Designing a minibinder against a DUF3775 domain-containing protein

A methionine on a loop was the landmark of this site, a greasy side chain with aspartates and glutamates close by. It belonged to our target, a DUF3775 domain-containing protein from Alphaproteobacteria.

The target sequence, possibly a single domain of that protein, was: MNIAEKMVRTLIDRARAYDSKEQIDDYETDPDSGESDAVESLLTGNIDPIRTEIEDWLGSLDEEAQAELVALYWIGRGDYEGRDFPDAVREARSRRSGPTEDYLLGAPMLGDYLELGLDAVIEADVFDDA

The starting binder, 83 residues long, was: DKLEELLDIAEEILKKYLDSDNEPDFDKLEKEYYKVMYVLFAERRKNVNDKELVKKIGKKVRSINKEFNKKKRERRPYWPDWQ

This is the structural model for those sequences.
């Protein structure tokens, strides 16, 4: 895996923070301000900087690193096993049809699926020789 | 434990999703699946110190994801692939 594990975990944290803010219905809920809730949703668009940060970072990676991230996502999604990481990377390169940031940022649960995939790849290095 | 209960709920949603045969049910069950998965991942992170449990849960979730996404791909063929 050419992309550094630390960089992948940083992305995982940023994606999870972004997902968590979208799931915060009760975080700052005010039950007596119904129209204010709609306005607050628009104001919480202040987390657009987080999404923009992730987009810019993904777009700055070379094509090999982008393919590795897609492969991790597919492993977390269950389409590949951790030990199949090289095959998944080859398939991601083969199927690339548009900007990686558009693909991944449209994925539900991106951070959690990346974490699952990364953990599976790391685990496979420990148990492949069995 | 809470992780096993959440996995059981996710598997029940999967079975309903596989058995469903109309668009409103597909959409509702997909949303329920993602909601349960969100809670499951949050709970899994609380147990990060138990590496064997985290590994076991991760394998089960990936297996359930595989079946769910296979069915979703049949119903929405362009969505899960880079196309």
């Amino acid at each position: 895996m050419n992309i550094a594990e630390k960089m992948v975990r940083t992305l995982i944290d940023r994606a999870r923070a972004y997902d968590s803010k979208e799931q915060i219905d009760d975080y700052e809920t005010d039950p007596d301000s119904g129209e204010s809730d709609a306005v607050e949703s628009l104001l919480t668009g202040n987390i657009d900087p987080i999404r923009t940060e992730i987009e810019d970072w993904l777009g700055s990676l070379d094509e090999e690193a982008q393919a590795e991230l897609v492969a991790l996502y597919w492993i977390g999604r269950g389409d590949y096993e951790g030990r199949d990481f090289p095959d998944a990377v080859r398939e991601a390169r083969s199927r690339r049809s548009g900007p990686t940031e558009d693909y991944l940022l449209g994925a539900p649960m991106l951070g959690d699926y990346l974490e699952l995939g990364l953990d599976a790849v790391i685990e496979a290095d420990v148990f492949d020789d069995a | 434990d809470k992780l096993e209960e959440l996995l059981d709920i996710a598997e029940e949603i999967l079975k309903k999703y596989l058995d469903s045969d109309n668009e409103p049910d597909f959409d509702k069950l997909e949303k329920e699946y993602y909601k349960v998965m969100y809670v499951l991942f949050a709970e899994r992170r609380k147990n990060v110190n138990d590496k064997e449990l985290v590994k076991k849960i991760g394998k089960k979730v990936r297996s359930i994801n595989k079946e769910f996404n296979k069915k979703k791909r049949e119903r929405r063929p362009y969505w899960p692939d880079w196309q």

The binder's second helix lay across the target's Met109, Asp112 and Leu116. Its third helix ran past the target's Arg77 and Tyr113, and its tail loop set Trp82 against the target's Val70 and Tyr103. Every structure and outcome here was computed from models of the interface, and none was measured. Each variant was built on the best design so far, which I'll call the reference.

We began in the binder's second helix, with tyrosine 38 to arginine. Against the starting design, this variant won on predicted affinity and became the reference. Arginine kept the tyrosine's contacts with the target's Gln23 and Met109 and added a salt bridge to Asp19, while binder Arg45 gained one to target Glu115. A flexible, polar side chain may have suited this partly polar spot better than a ring.

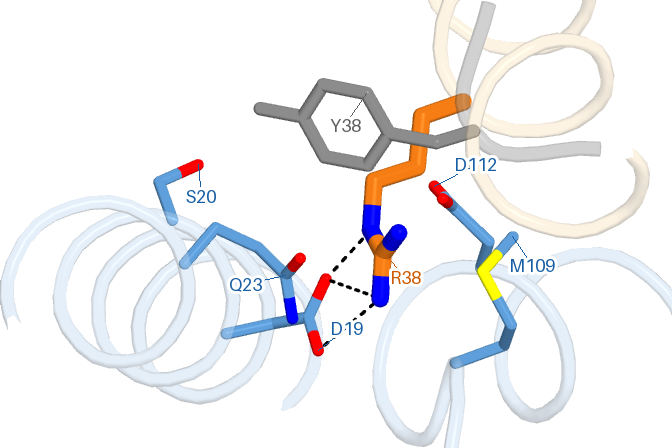
Tyrosine 38 to arginine, with the old side chain in gray, the new one in orange, and target residues including Asp19, Gln23 and Met109 in blue. Only one of the repeated predictions is pictured each time, with dashes for its possible hydrogen bonds; some don't hold up in repeat predictions, and the text doesn't count them.

It seemed that phenylalanine 41 to methionine, lysine 55 to glutamate and arginine 62 to asparagine, placed together in the reference, were unfavorable to predicted binding. In the second helix, methionine lost the ring's contacts with target Met109 and Tyr113. In the third, glutamate put a negative charge beside target Glu123, and asparagine only grazed Ile75, Leu116 and Ala120, the target surface where arginine had rested. Any of these could have contributed.

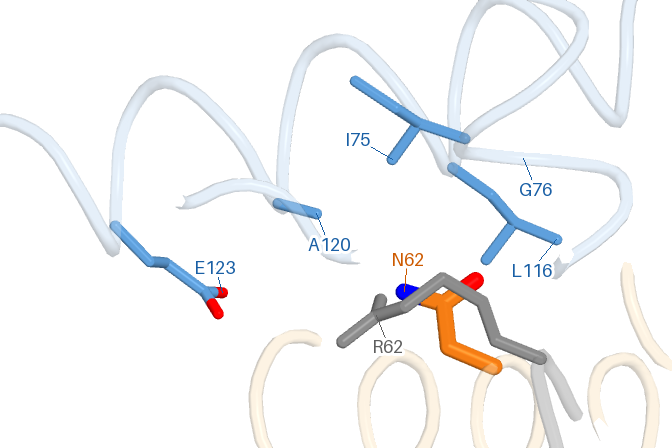
Arginine 62 to asparagine, near target Ile75, Leu116 and Ala120.

Next came asparagine 69 to tryptophan, in the third helix, with proline 80 to valine, in the tail. Modelled binding was essentially unaffected, so the reference stood. Tryptophan gave up a hydrogen bond to the target's Arg77 backbone and made one to Tyr113, and the valine backbone bonded to target Arg77 and Tyr103. But binder Phe41 and Asn65 lost hold of target Tyr113, so gains and losses may have cancelled.

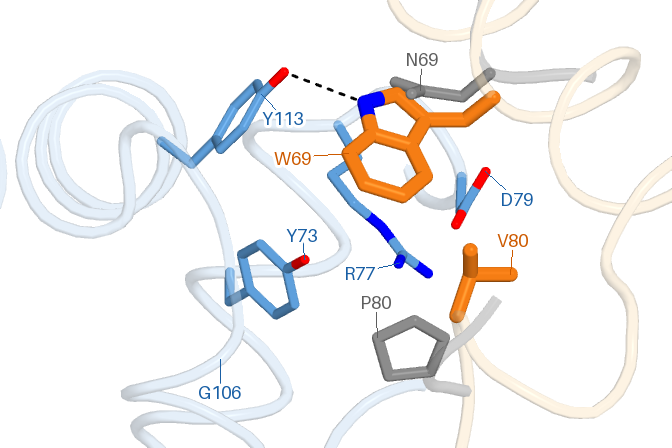
Asparagine 69 to tryptophan and proline 80 to valine, with target Tyr73, Arg77 and Tyr113.

Against the reference, the variant with asparagine 69 to tyrosine, proline 80 to glycine and glutamine 83 to valine won on predicted affinity, and all three changes were carried forward. Tyrosine leaned on target Arg77, and the binder's last residue, previously in loose contact, now hydrogen-bonded through its backbone to target Arg77 and Tyr103. Among other shifts, binder Arg44 switched its salt bridge from target Asp119 to Glu115, and binder Arg62 bonded to the target's Ile75 backbone. Glycine's flexibility perhaps let the tail settle, but no single change could take the credit.

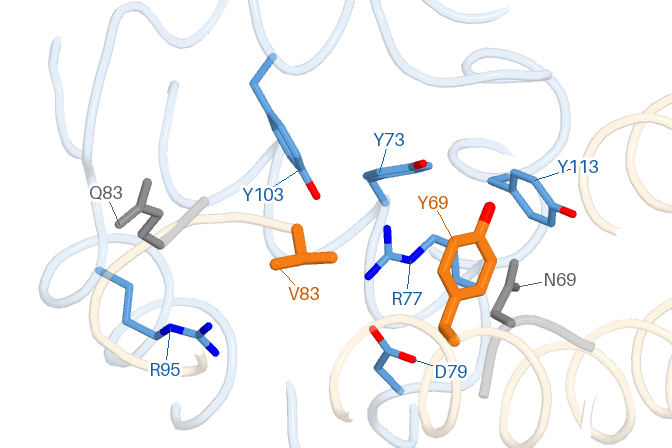
Asparagine 69 to tyrosine and glutamine 83 to valine, with target Arg77, Arg95 and Tyr103.

Taken together, arginine 38 back to tyrosine, phenylalanine 41 to glutamate and arginine 45 to glutamate seemed strongly unfavorable to computed binding. The salt bridges to target Asp19 and Asp112 disappeared, as did position 41's contacts with target Tyr113 and Leu116. Binder Glu45 did pair with target Arg16, but both new glutamates sat near the target's Asp112. Repulsion and lost hydrophobic packing probably outweighed that pairing.

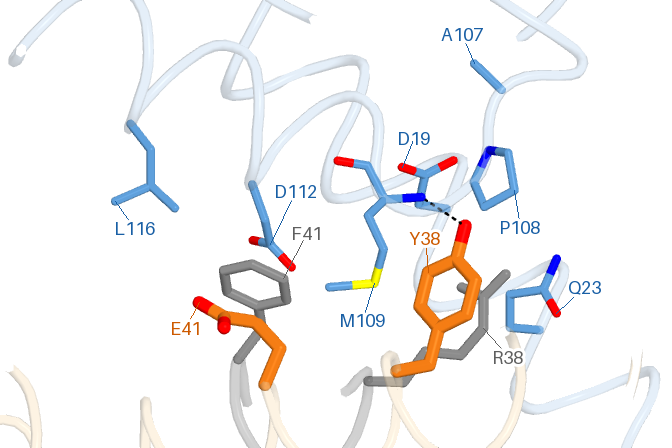
Arginine 38 to tyrosine and phenylalanine 41 to glutamate, with target Asp19, Met109 and Asp112.

Then glycine 80 to tyrosine was examined alone. Predicted binding was about the same, and glycine stayed. Glycine had skimmed the target's Arg95 and Ser97, and the much larger tyrosine merely brushed Arg95, which suggested that this tail position offered a side chain little to grip.

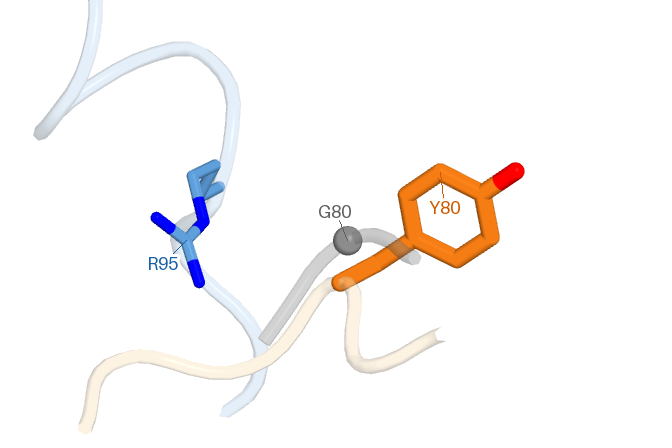
Glycine 80 to tyrosine, beside target Arg95.

The variant combining lysine 35 to glutamate, phenylalanine 41 to tyrosine and valine 83 to alanine lost to the reference on modelled affinity. Position 35, in the second helix, had no lasting contact either way. Tyrosine 41 no longer touched target Tyr113, and alanine 83 lacked the backbone hydrogen bonds to target Arg77 and Tyr103. A hydroxyl may have fitted the greasy patch poorly, or the loosened tail may have been responsible.

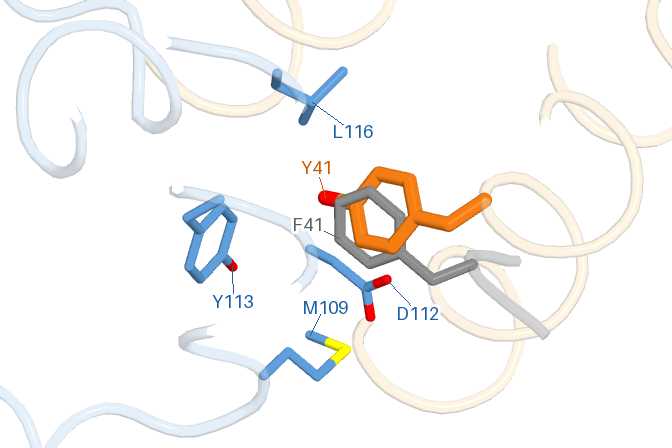
Phenylalanine 41 to tyrosine, among target Met109, Asp112, Tyr113 and Leu116.

It seemed that methionine 37 to phenylalanine, in the second helix, was unfavorable to predicted binding. Both side chains lay against target Met109, and contacts elsewhere shifted only modestly, with binder Lys66 slipping off target Gly78. A rigid ring may have fitted less comfortably than a pliable chain, but the contacts gave no clear explanation.

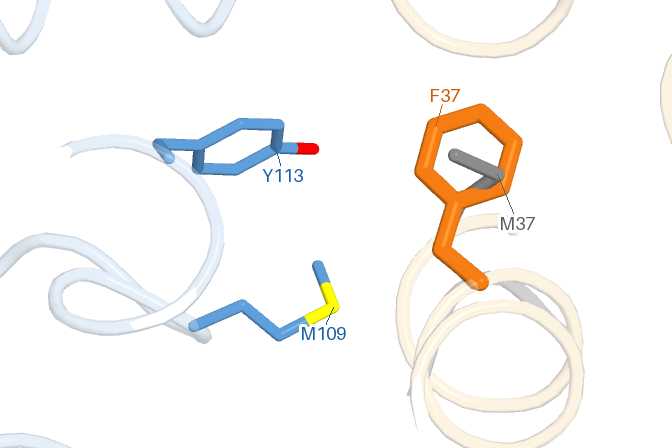
Methionine 37 to phenylalanine, with target Met109 and Tyr113.

We then came to lysine 35 to valine, phenylalanine 41 to aspartate and arginine 45 to tryptophan. Predicted binding was greatly diminished. The binder could not be placed reliably on the target, so there were no new contacts to read. The changes removed the ring covering target Met109 and Leu116 and the charge paired with target Asp112, which plausibly undid the second helix's footing.

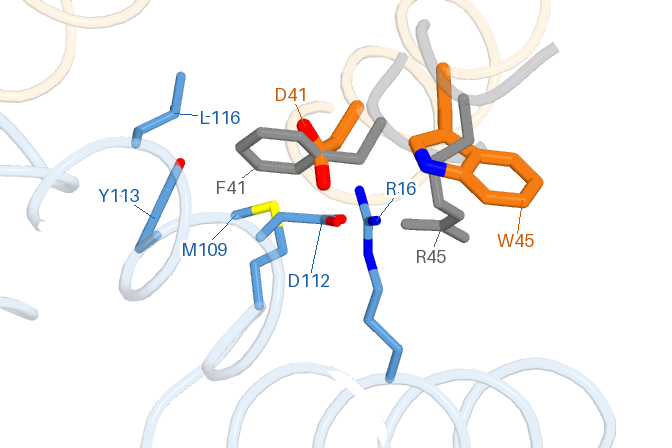
Phenylalanine 41 to aspartate and arginine 45 to tryptophan, with target Arg16, Met109 and Asp112.

Against the reference, the arginine 44 to aspartate variant lost on computed affinity. Arginine had reached from the second helix to form a salt bridge with target Glu115, whereas aspartate found no steady partner. With nothing else changed, the likely lesson was that this acidic stretch of the target preferred a long, positive side chain.

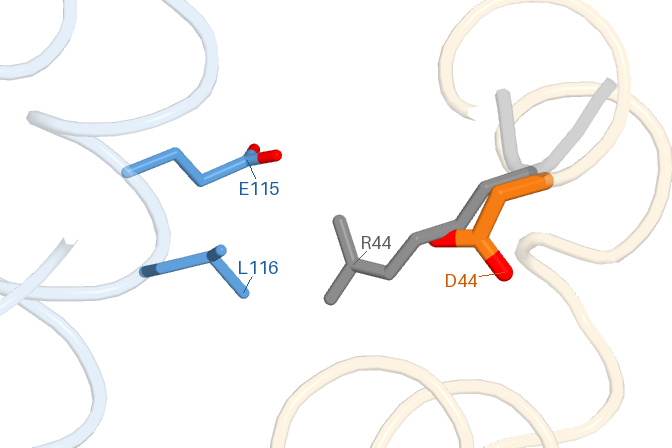
Arginine 44 to aspartate, near target Glu115 and Leu116.

Tyrosine 34 to glutamate with arginine 44 to histidine, when placed in the reference, appeared unfavorable to modelled binding. Glutamate, earlier in the second helix, kept the tyrosine's contacts with target Pro108 and Met109. Histidine, shorter than arginine and mostly neutral, lost the bridge to target Glu115 and only skirted Leu116. That pointed toward position 44, without clearing the glutamate.

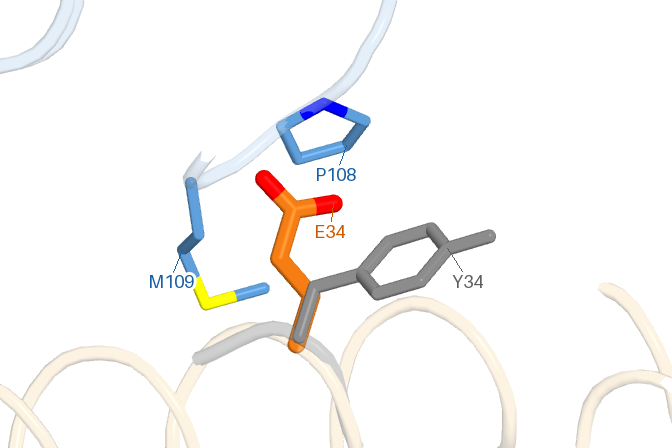
Tyrosine 34 to glutamate, beside target Pro108 and Met109.

In the third helix, lysine 59 to isoleucine and tyrosine 69 to tryptophan were examined together. Predicted binding was diminished. Isoleucine dropped a faint contact with target Glu123. Tryptophan stayed on target Arg77, reached Pro108 and hydrogen-bonded to Tyr113. As with the earlier tryptophan here, however, binder Phe41 lost contact with target Tyr113, so the bigger ring may have gained its contacts at a neighbor's expense.

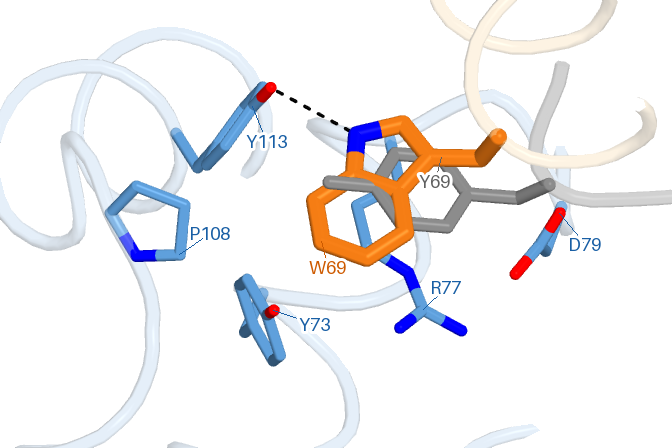
Tyrosine 69 to tryptophan, with target Arg77, Pro108 and Tyr113.

The tyrosine 34 to asparagine variant tied with the reference on predicted affinity and was set aside. The small amide met target Pro108 and Met109 as the ring had, so an aromatic side chain was apparently unnecessary here.

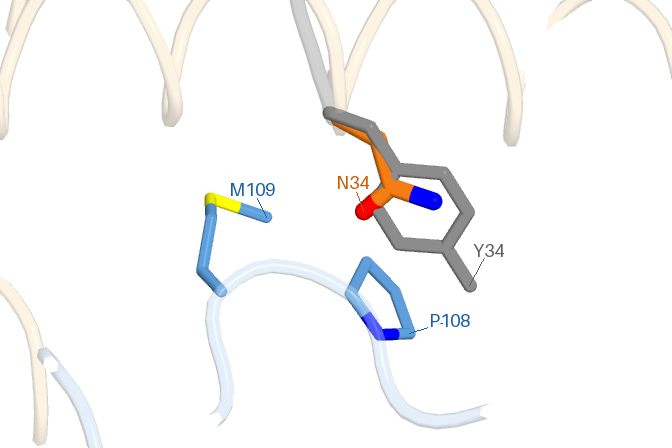
Tyrosine 34 to asparagine, beside target Pro108 and Met109.

It seemed that tyrosine 34 to asparagine, now joined by asparagine 65 to threonine, was favorable to computed binding, and this pair entered the reference. Position 34 kept its contacts. In the third helix, threonine still nestled against target Arg77 and Tyr113, though without asparagine's hydrogen bond to Tyr113. Since the change at 34 had tied alone, threonine probably made the difference. Its methyl group may have fitted snugly, but the contacts did not explain the gain.

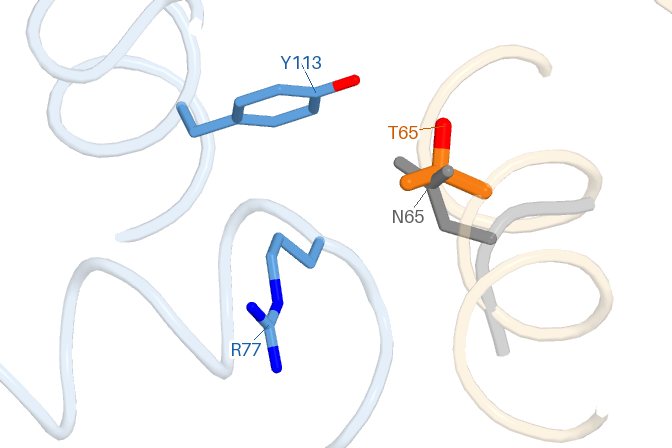
Asparagine 65 to threonine, with target Arg77 and Tyr113.

Arginine 38 to glutamate was examined next. Modelled binding was roughly unaffected, and arginine remained. Glutamate gave up the salt bridge to target Asp19 and the contact with Met109, but hydrogen-bonded to target Gln23. Notice that reversing the charge was tolerated, which argued that the salt bridge itself was dispensable.

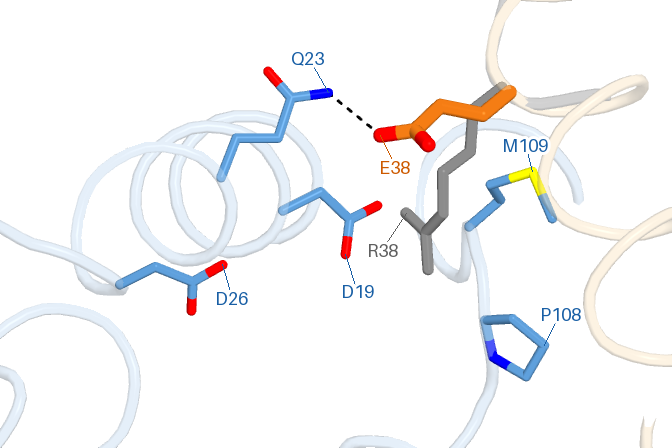
Arginine 38 to glutamate, with target Asp19, Gln23 and Met109.

Against the reference, the variant with leucine 3 to methionine, lysine 15 to glutamine and isoleucine 57 to serine tied on predicted affinity and was not kept. These positions, two in the first helix and one in the third, had no steady hold on the target before or after. Binder Arg44 lost its bridge to target Glu115, hinting that its general charge mattered more than that exact pairing.

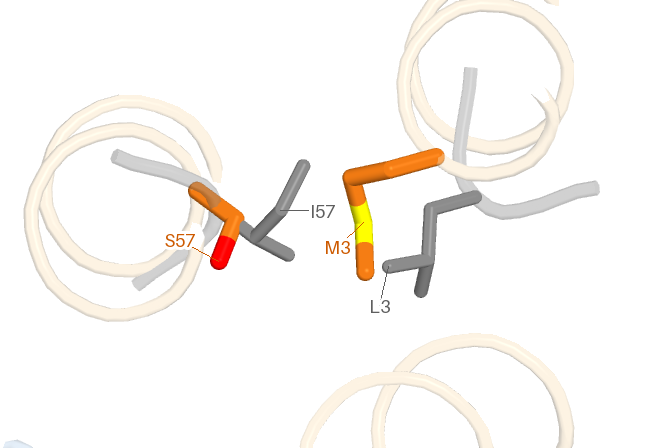
Leucine 3 to methionine and isoleucine 57 to serine, with no target residue near enough to draw.

Isoleucine 13 to valine, lysine 66 to glycine and aspartate 81 to lysine together seemed inconsequential for computed binding, and the reference stood. Position 13, in the first helix, stayed off the interface, and position 81 only brushed target Arg95 and Ser97 with either charge. Glycine 66 lost the contact with target Gly78 but kept the backbone-to-backbone hydrogen bond to target Arg77, which needed no side chain.

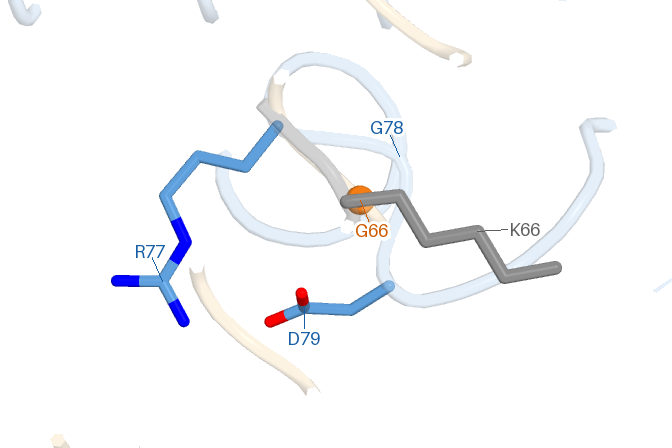
Lysine 66 to glycine, near target Arg77, Gly78 and Asp79.

We then examined leucine 40 to valine, in the second helix. Predicted binding was about the same, and leucine stayed. Although next to binder Phe41, neither side chain engaged the target steadily, which probably explained the indifference.

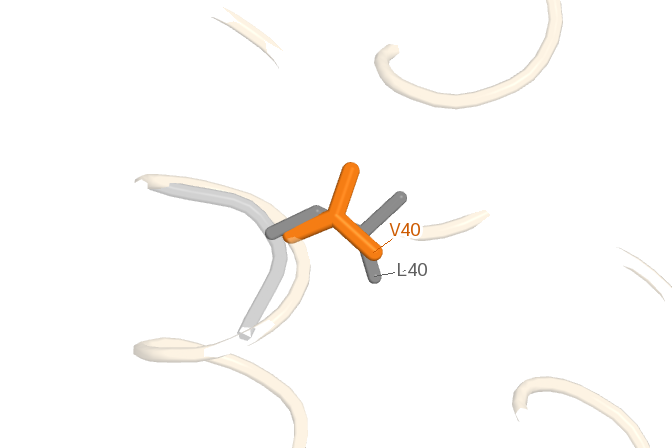
Leucine 40 to valine, with no target residue close enough to show.

Against the reference, the glycine 58 to alanine variant tied on modelled affinity and was not adopted. From the third helix, both residues just grazed target Leu116, so the extra methyl group apparently neither clashed nor helped.

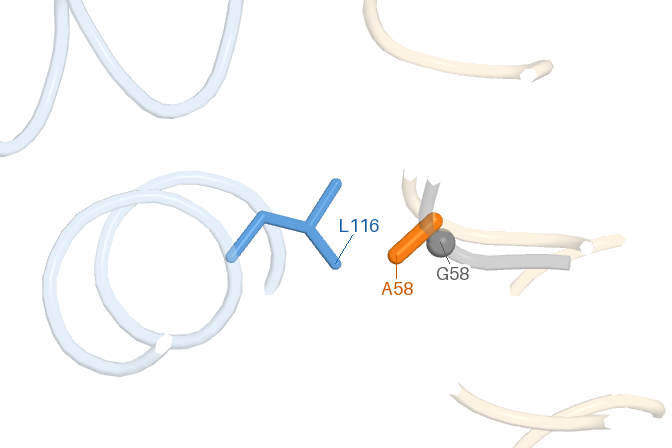
Glycine 58 to alanine, beside target Leu116.

The best design overall therefore carried Asn34, Arg38, Thr65, Tyr69, Gly80 and Val83. It was predicted to bind far better than the starting design, with a confidently modelled interface.

Its sequence was: DKLEELLDIAEEILKKYLDSDNEPDFDKLEKEYNKVMRVLFAERRKNVNDKELVKKIGKKVRSITKEFYKKKRERRPYWGDWV

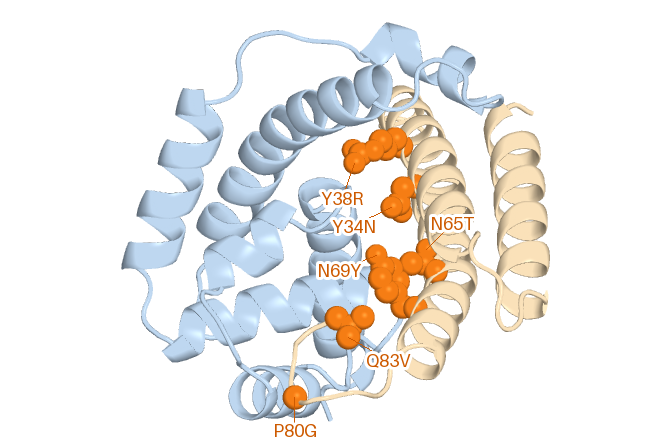
The whole final complex, with the target in pale blue, the binder in pale orange and the side chains that differ from the start as orange spheres.

So what did this target want? On the binder's second helix, the predictions favored a hydrophobic center, with a pliable Met37 on target Met109 and Phe41 across target Met109, Tyr113 and Leu116. Beside it they favored long, positive side chains, with Arg44 and Arg45 facing target Glu115 and Asp112, although only position 44 was tested alone. Position 38 accepted a flexible side chain of either charge, and position 34 needed no ring.

On the third helix, the favored design set a compact Thr65 and an aromatic Tyr69 against target Arg77, while binder Lys55, Arg62 and Arg73 paired with target Glu123, Glu81 and Asp79. In the tail, Trp82, which was never varied, lay among target Val70, Trp74 and Tyr103, and the backbone of binder Val83 bonded to target Arg77 and Tyr103.

The predictions argued against a rigid ring at 37 or an aspartate at 44, and gave no advantage to variants with tryptophan at 69. Above all, every variant that replaced binder Phe41, always alongside other changes, lost predicted affinity, and the losses were largest when an acid went there and Arg45 was removed as well.